Client: The target is bacterial thioredoxin: MMQAISETDFDEMLHRSEGLVLVDFWADWCGPCSSVGPVLEELAPSYEGQVDFYKVDADKNQQLMRAFGVKSIPTVLLLKPREGGADVVGQLVGSSPMPTYRALIERALNPPPTLMQRFLGLFGSRS
The starting nanobody is: QVQLQESGGGLVQAGGSLRLSCTYSGQDRGIESLGWFRQAPGKERETVATIDVGYNIIQYADAVKGRFTISRDNAKDTVYLEMNSLKPEDTAVYYCASEDLENEYDAYQNWGQGTQVTVSS

The predicted pose of the binder on its target:
């Protein structure tokens, strides 16, 4: 379910993504990392078609670690792909329970409206 | 060795817009990331926006999301900050900075002189 991704296929993955991308940075030596993977695997089916879940081996992908400013693991990032790159729209450092990851994803999929959006929605535009 | 020079600061009314530019030179292919930072009087310097050079990963401070846009023009060795919907609390000296490739994590080593942005009410 959670696919491994590396520096060599990261750009292509971003270009092909139609939704959000969740990335779990982990390593074999990281004790707390062992609790994050299973939680994300249990959560992922609820977001099929909306969020693609990946894992990145921190020991083998130092350039990705630097690109995201990841200094410790486990770290989970939520990305919004754009032409030529991505925006980081969520981050959790350390292990967290499932509701915390769910809330991160839900906020990104359903962001609160801006003041302008609320204004336009309240009055409506007829033209 | 990387040298950075900001421009585009000035005085602007609240709600207005400015575009800051930062030209970088010096060490070829020695830049990991570029960023804009700001320091208001009496406050600590804070991150505004960053862009990773390798993967173009962009991060913004919460206070500027939706209003500011960082971008990079590789042909001109220039990074920009488009600032819209400016507020008086955006008043600060804005600095451009870069992180050297293969150095310490999150350590911005090279800094410009800064450019003043003043937003009047």
């Amino acid at each position: 379910m959670m696919q491994a991704i590396s520096e060599t296929d990261f750009d292509e993955m971003l270009h092909r993504s139609e939704g959000l991308v969740l990335v779990d940075f982990w390593a074999d030596w990281c004790g707390p990392c062992s609790s994050v993977g299973p939680v994300l695997e249990e959560l992922a089916p609820s977001y099929e078609g909306q969020v693609d879940f990946y894992k990145v081996d921190a020991d083998k992908n130092q350039q990705l670690m630097r690109a995201f400013g990841v200094k410790s693991i486990p770290t989970v990032l939520l990305l919004k792909p754009r032409e030529g790159g991505a925006d980081v729209v969520g981050q959790l450092v350390g292990s967290s329970p499932m509701p915390t990851y769910r809330a991160l994803i839900e906020r990104a999929l359903n962001p609160p409206p801006t003041l302008m959006q609320r204004f336009l929605g309240l009055f409506g535009s007829r033209s | 060795q990387v040298q950075l020079q900001e421009s585009g600061g000035g005085l602007v009314q609240a709600g207005g817009s400015l575009r800051l530019s930062c030209t970088y030179s010096g060490q070829d292919r020695g830049i990991e990331s570029l960023g804009w930072f700001r320091q208001a009087p009496g406050k600590e310097r804070e991150t505004v926006a960053t862009i990773d050079v390798g993967y173009n990963i962009i991060q913004y401070a919460d206070a500027v999301k939706g209003r500011f846009t960082i971008s990079r023009d590789n042909a001109k060795d220039t990074v920009y900050l488009e600032m819209n919907s400016l507020k008086p609390e955006d008043t600060a000296v804005y600095y451009c900075a870069s992180e050297d490739l293969e150095n310490e994590y999150d350590a911005y080593q090279n800094w410009g002189q800064g450019t003043q942005v003043t937003v009047s009410s």

Consultant: All structures and binding outcomes here are computed, not measured.

Client: Numbering sequentially, the first variant has binder mutations E32R, Y55D and I58Y. E32 grazes target R66 and A67, Y55 rests on F10, D11, L64 and A67, and I58 touches R82 and pairs backbones with A86 and V88. What is the consequence for binding?

Consultant: Predicted binding becomes much weaker, with no reliable pose. Y55D may bury a charge in a largely hydrophobic patch, though no mutation is isolated.

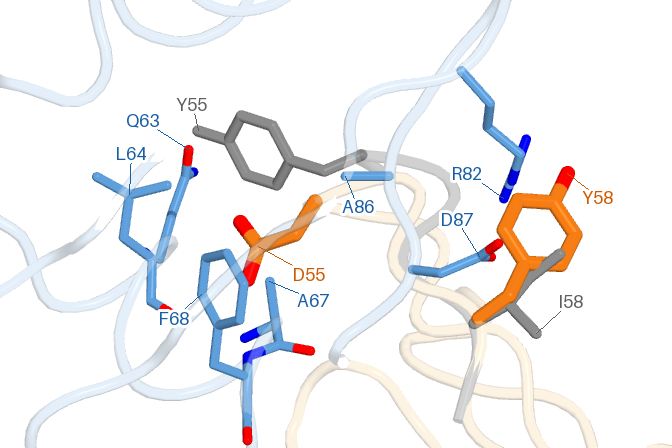
Y55D and I58Y overlaid on the earlier pose near target L64, A67 and R82, with old side chains gray, new ones orange and target residues blue. Here and below, any dashes link polar atoms that lie close in one sampled model; a bond that most other predictions lack is treated as absent in the text.

Client: Take D52E, N56D and D106L. D52 touches target A67, N56 hydrogen-bonds to R82, G84 and A86, and D106 salt-bridges K71. True or false: this outperforms the start?

Consultant: False, it is predicted to underperform badly. Without a trustworthy pose, the cause is unclear.

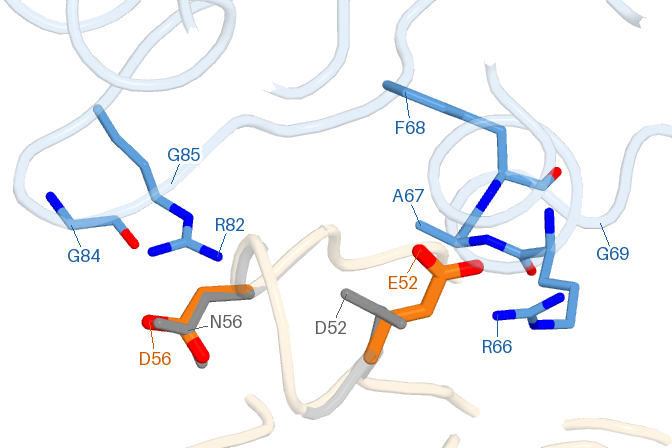
N56D and D52E overlaid on the earlier pose near target A67, R82 and G84.

Client: G54, in CDR2, makes no steady contact. What happens to affinity with G54R?

Consultant: Predicted affinity rises sharply. The arginine reaches a salt bridge with target D11, which likely explains the gain. This becomes the working design.

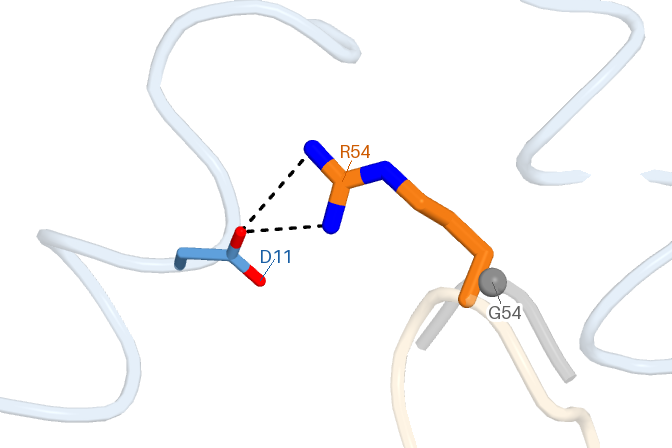
G54R beside target D11.

Client: What do Y55N and N56S do? Y55 covers the target's F10/L64/A67 patch, and N56 bonds to the backbone of G84 and A86.

Consultant: Modelled binding becomes much weaker, and the pose is uncertain. Asparagine is probably too small and polar to replace the ring, though N56S may contribute.

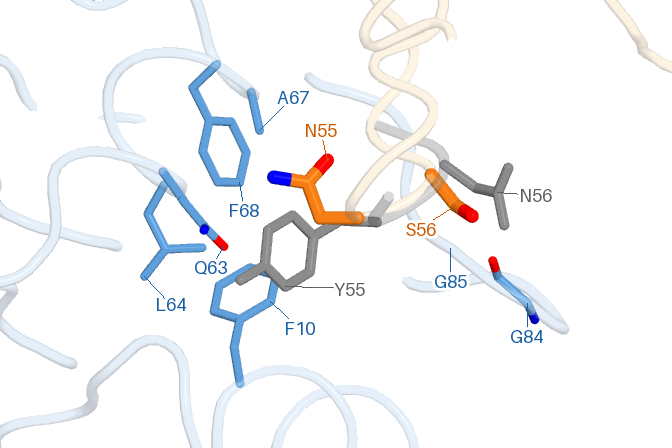
Y55N and N56S overlaid on the earlier pose near target F10, L64 and G84.

Client: Consider I58R and D106M. I58 pairs with the target strand at A86 and V88, and D106 salt-bridges K71. Would this outperform the working design?

Consultant: Yes, in the prediction, so both carry forward. R58 keeps the pairing and adds a salt bridge to target D87, plausibly outweighing the bridge lost by M106, which has no steady contact here.

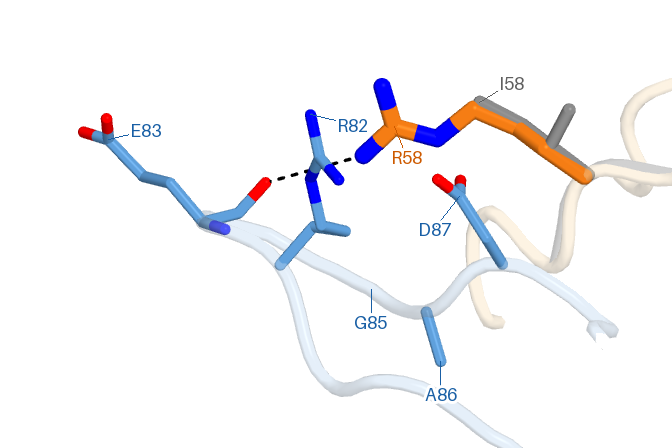
I58R near target R82 and D87.

Client: How does affinity respond to Y55I and Q59Y? Y55 sits on its patch, now including target Q63, while Q59 bonds to F68's backbone and touches V88.

Consultant: Expected affinity falls steeply, leaving no dependable pose. Isoleucine may lack the ring's broad face, or Y59 may not fit.

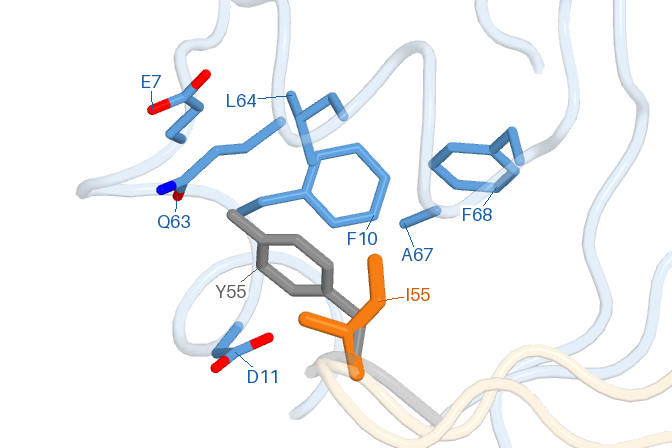
Y55I near target F10, L64 and A67.

Client: Next are D52A, Y55F and N103D. D52 touches target A67, Y55 covers the same patch, and N103 has no steady partner. What follows for binding?

Consultant: Predicted binding becomes stronger, and all three join the working design. A52 still touches A67, F55 also reaches target E7, D103 bonds through its backbone to R66, and binder E102 settles against R66. Shedding polar groups beside a hydrophobic patch may help, but the credit can't be divided.

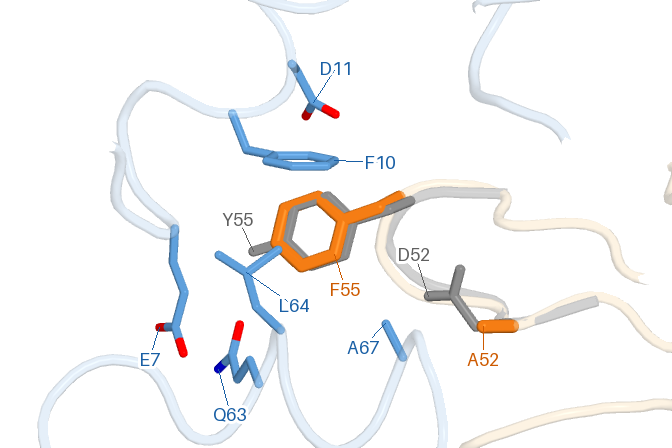
Y55F and D52A near target E7, F10 and A67.

Client: Now F55H, N56H and I57L. F55 fills the patch, N56 bonds to target G84 and A86, and I57 leans on F68. True or false: this does better?

Consultant: False, it is predicted to do worse. H56 keeps those bonds and L57 adds target A67. H55 hydrogen-bonds to E7 and D11 but leaves Q63, L64 and A67, suggesting polar bonds don't repay the lost packing.

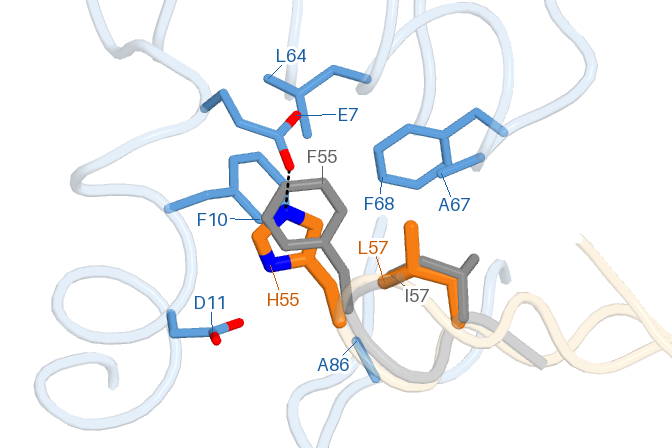
F55H and I57L near target E7, D11 and F68.

Client: S33, in CDR1, has no steady contact. What does S33I do to affinity?

Consultant: Computed affinity falls. I33 only brushes target R66, while binder E32 and E102 lose R66 and M106 loses a contact it has gained with G69. The bulk may displace neighboring loops.

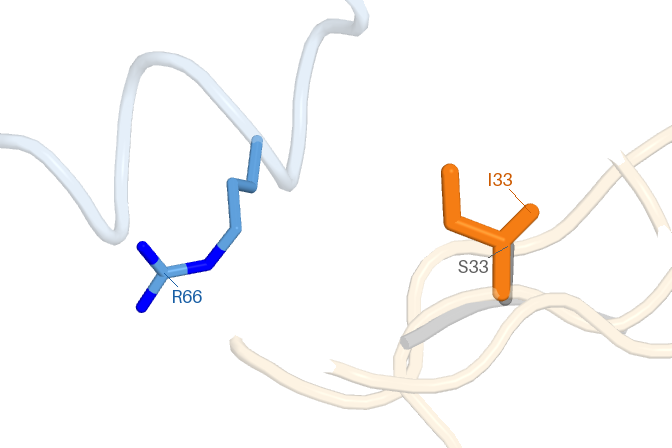
S33I beside target R66.

Client: R58 pairs with the target strand and lies against D87. How does R58L affect binding?

Consultant: Predicted binding becomes much weaker. L58 keeps the backbone bonds but trades target D87 for R82, and binder E102 loses R66. This lone mutation suggests that arginine's positive charge beside D87 matters.

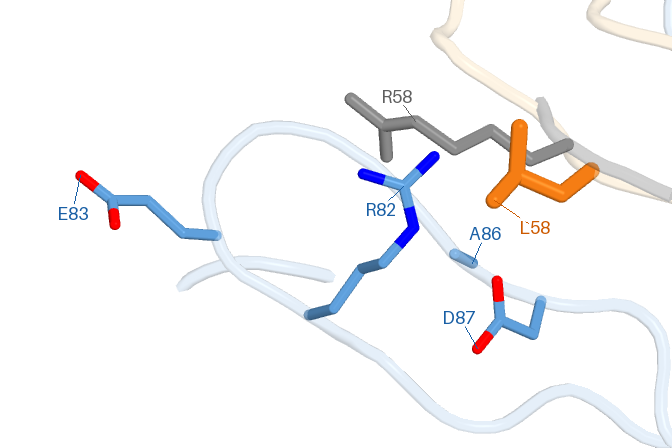
R58L near target R82 and D87.

Client: Neither D28 nor S33 holds the target steadily. Would D28I with S33I beat the working design?

Consultant: No, it is expected to underperform. I28 finds no partner and I33 skims target R66. Binder L101 gains R66, but E102 loses it and M106 leaves G69 and K71, much as with S33I alone.

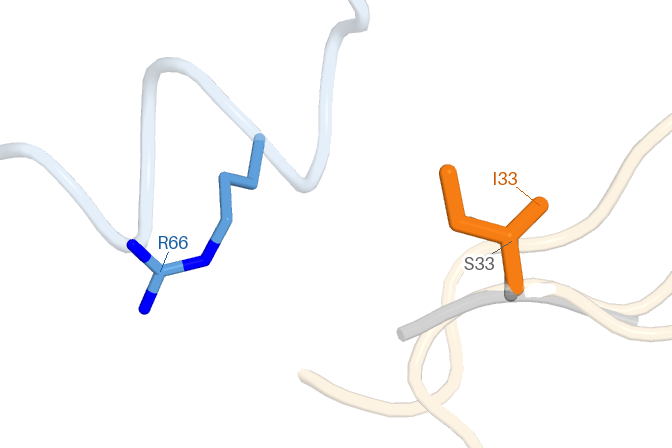
S33I next to target R66.

Client: What happens to affinity with E32Y, R54T and R58H? E32 touches target R66, R54 now only grazes E7, D11, Q63 and A67, and R58 meets D87.

Consultant: Modelled affinity falls sharply. Y32 bonds to the target's Q63 and A67 backbone, and CDR3 gains bonds to R66. H58 still touches D87, but T54 merely brushes A67 and F55 loses D11. Removing both arginines near target acids is the likely cost.

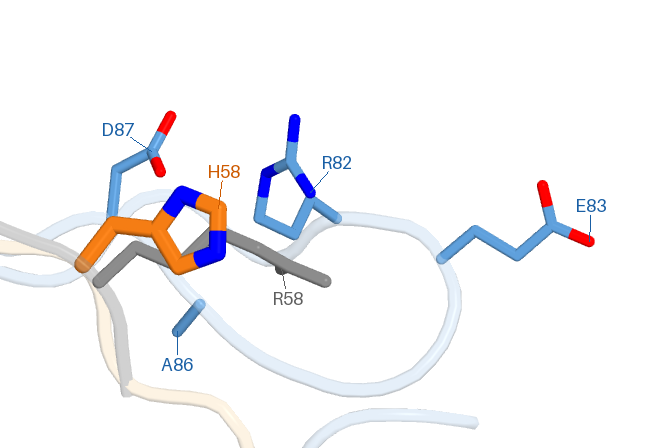
R58H near target R82 and D87.

Client: Take E32V, E102Q and Y105I. Both glutamates touch target R66, and Y105 grazes K71. What is the effect on binding?

Consultant: Predicted binding weakens. V32 stays on R66, but Q102 and I105 have no steady partner, and F55 loses target Q63. Binder E99 and D100 gain bonds to R66, which apparently don't offset removing two acids near it.

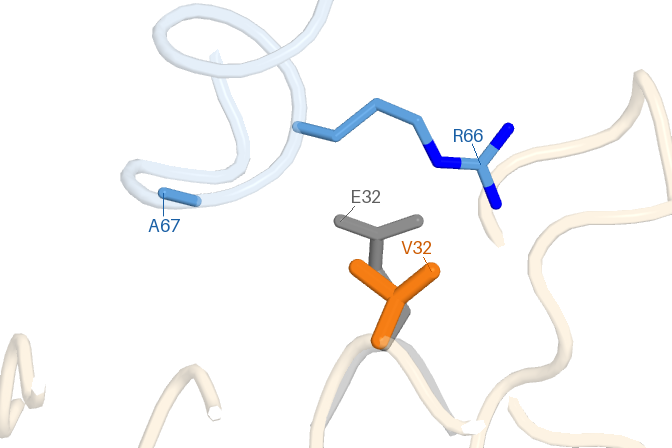
E32V near target R66 and A67.

Client: D100 and L101, in CDR3, lack steady contacts. True or false: D100L with L101K comes out ahead?

Consultant: False, the model puts it behind. Both backbones bond to target R66, binder E99 salt-bridges it and Y105 touches K71, while E102 loses R66. A more positive loop may suit this basic surface less well.

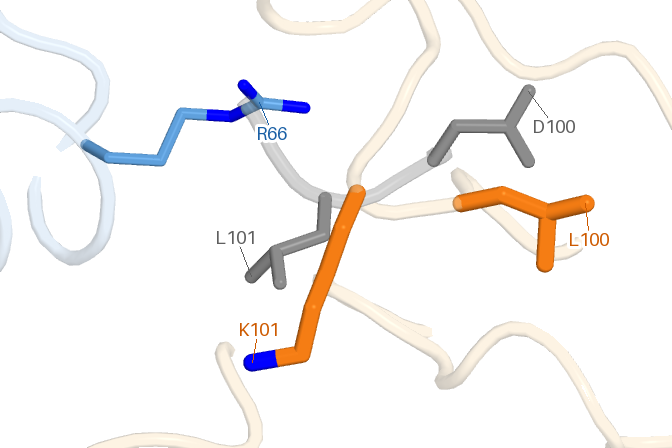
L101K and D100L beside target R66.

Client: E32 touches target R66, N56 bonds to G84 and A86, and I57 leans on F68. Where does affinity go with E32N, N56Q and I57V?

Consultant: Predicted affinity falls. N32 bonds to R66's backbone and V57 adds A67, but Q56 loses the G84 hydrogen bond, perhaps through its extra length. Binder F55 also loses Q63, and E102 loses R66.

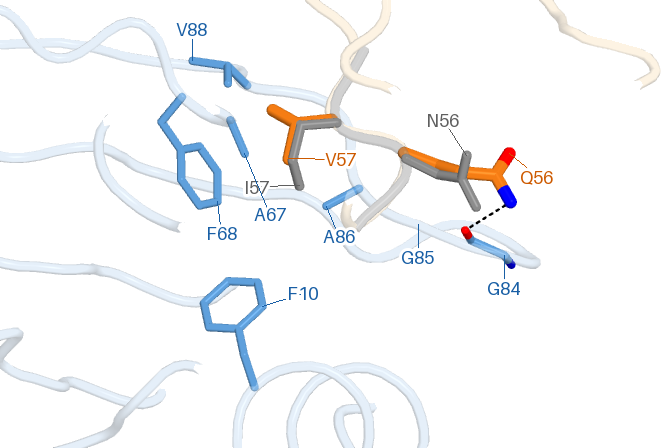
I57V and N56Q near target F68 and G84.

Client: What does D100L alone do to binding, given that D100 has no steady partner?

Consultant: Computed binding becomes weaker. L100 finds no partner either, and binder E102 loses target R66. The aspartate may help indirectly, through charge or loop shape.

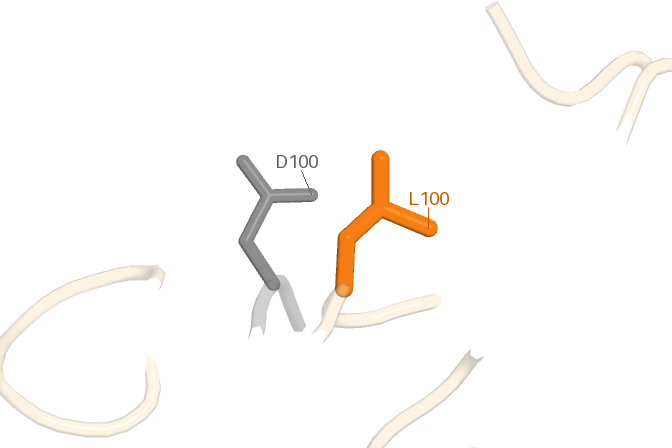
D100L, with no target residue close enough to draw.

Client: Would D100F, at that same noncontacting position, outperform the working design?

Consultant: No, it is predicted to underperform. F100 makes no steady contact. Binder L101 gains target R66, but E32 and E102 lose it and M106 loses G69, again suggesting an indirect effect.

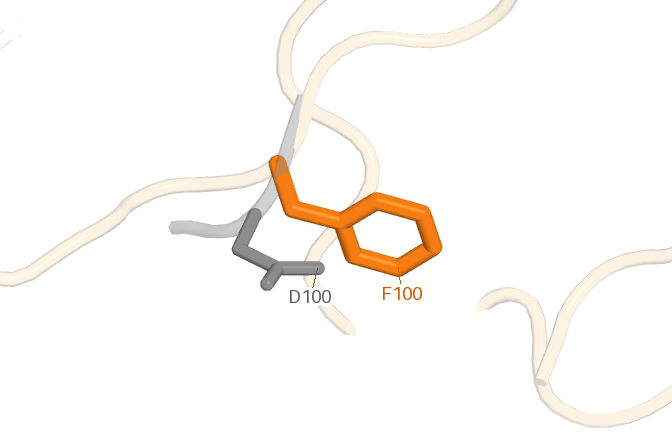
D100F, with no target residue within drawing range.

Client: What happens to affinity with F55Y, R58T and D103Y? F55 covers the patch, R58 meets target D87, and D103's backbone bonds to R66.

Consultant: Expected affinity falls steeply. Y55 loses target E7 and Q63, Y103 only grazes R66, and M106 leaves G69 and K71. T58 hydrogen-bonds to R82 and D87 but lacks arginine's charge. Since tyrosine serves at 55 in earlier designs, R58T is a likelier cause, though unproven.

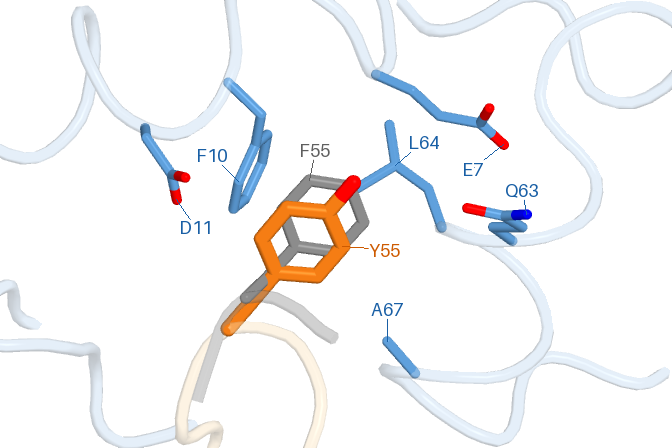
F55Y near target E7, F10 and Q63.

Client: Which design is best overall, and what does this target want?

Consultant: The working design with D52A, G54R, Y55F, I58R, N103D and D106M is predicted to bind far better than the start, with a confidently modelled interface: QVQLQESGGGLVQAGGSLRLSCTYSGQDRGIESLGWFRQAPGKERETVATIAVRFNIRQYADAVKGRFTISRDNAKDTVYLEMNSLKPEDTAVYYCASEDLEDEYMAYQNWGQGTQVTVSS

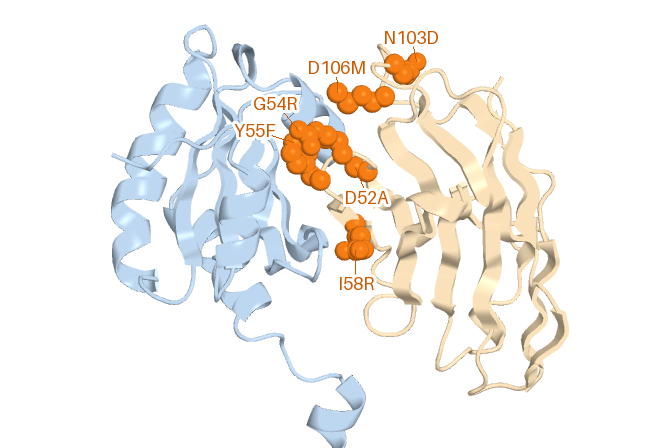
The final complex, with the target pale blue, the binder pale orange and mutated side chains as orange spheres.

Consultant: The predictions favor an interface carried by CDR2. Binder position 55 suits an aromatic ring, phenylalanine in the best design, over target F10, L64 and A67, with a small A52 beside it and I57 on F68. N56 and R58 pair with the target strand at A86 and V88, which Q59 also touches. Arginine is favored at 58, facing target D87, and at 54, near D11, although that salt bridge doesn't persist.

Around target R66, the predictions favor keeping binder E32, D100, E102 and D103 acidic, with M106 against R66, G69 and K71. They disfavor polar or nonaromatic residues at 55, losing R58, isoleucine at 33 and hydrophobic residues at 100. Extra hydrogen bonds alone don't ensure stronger predicted binding.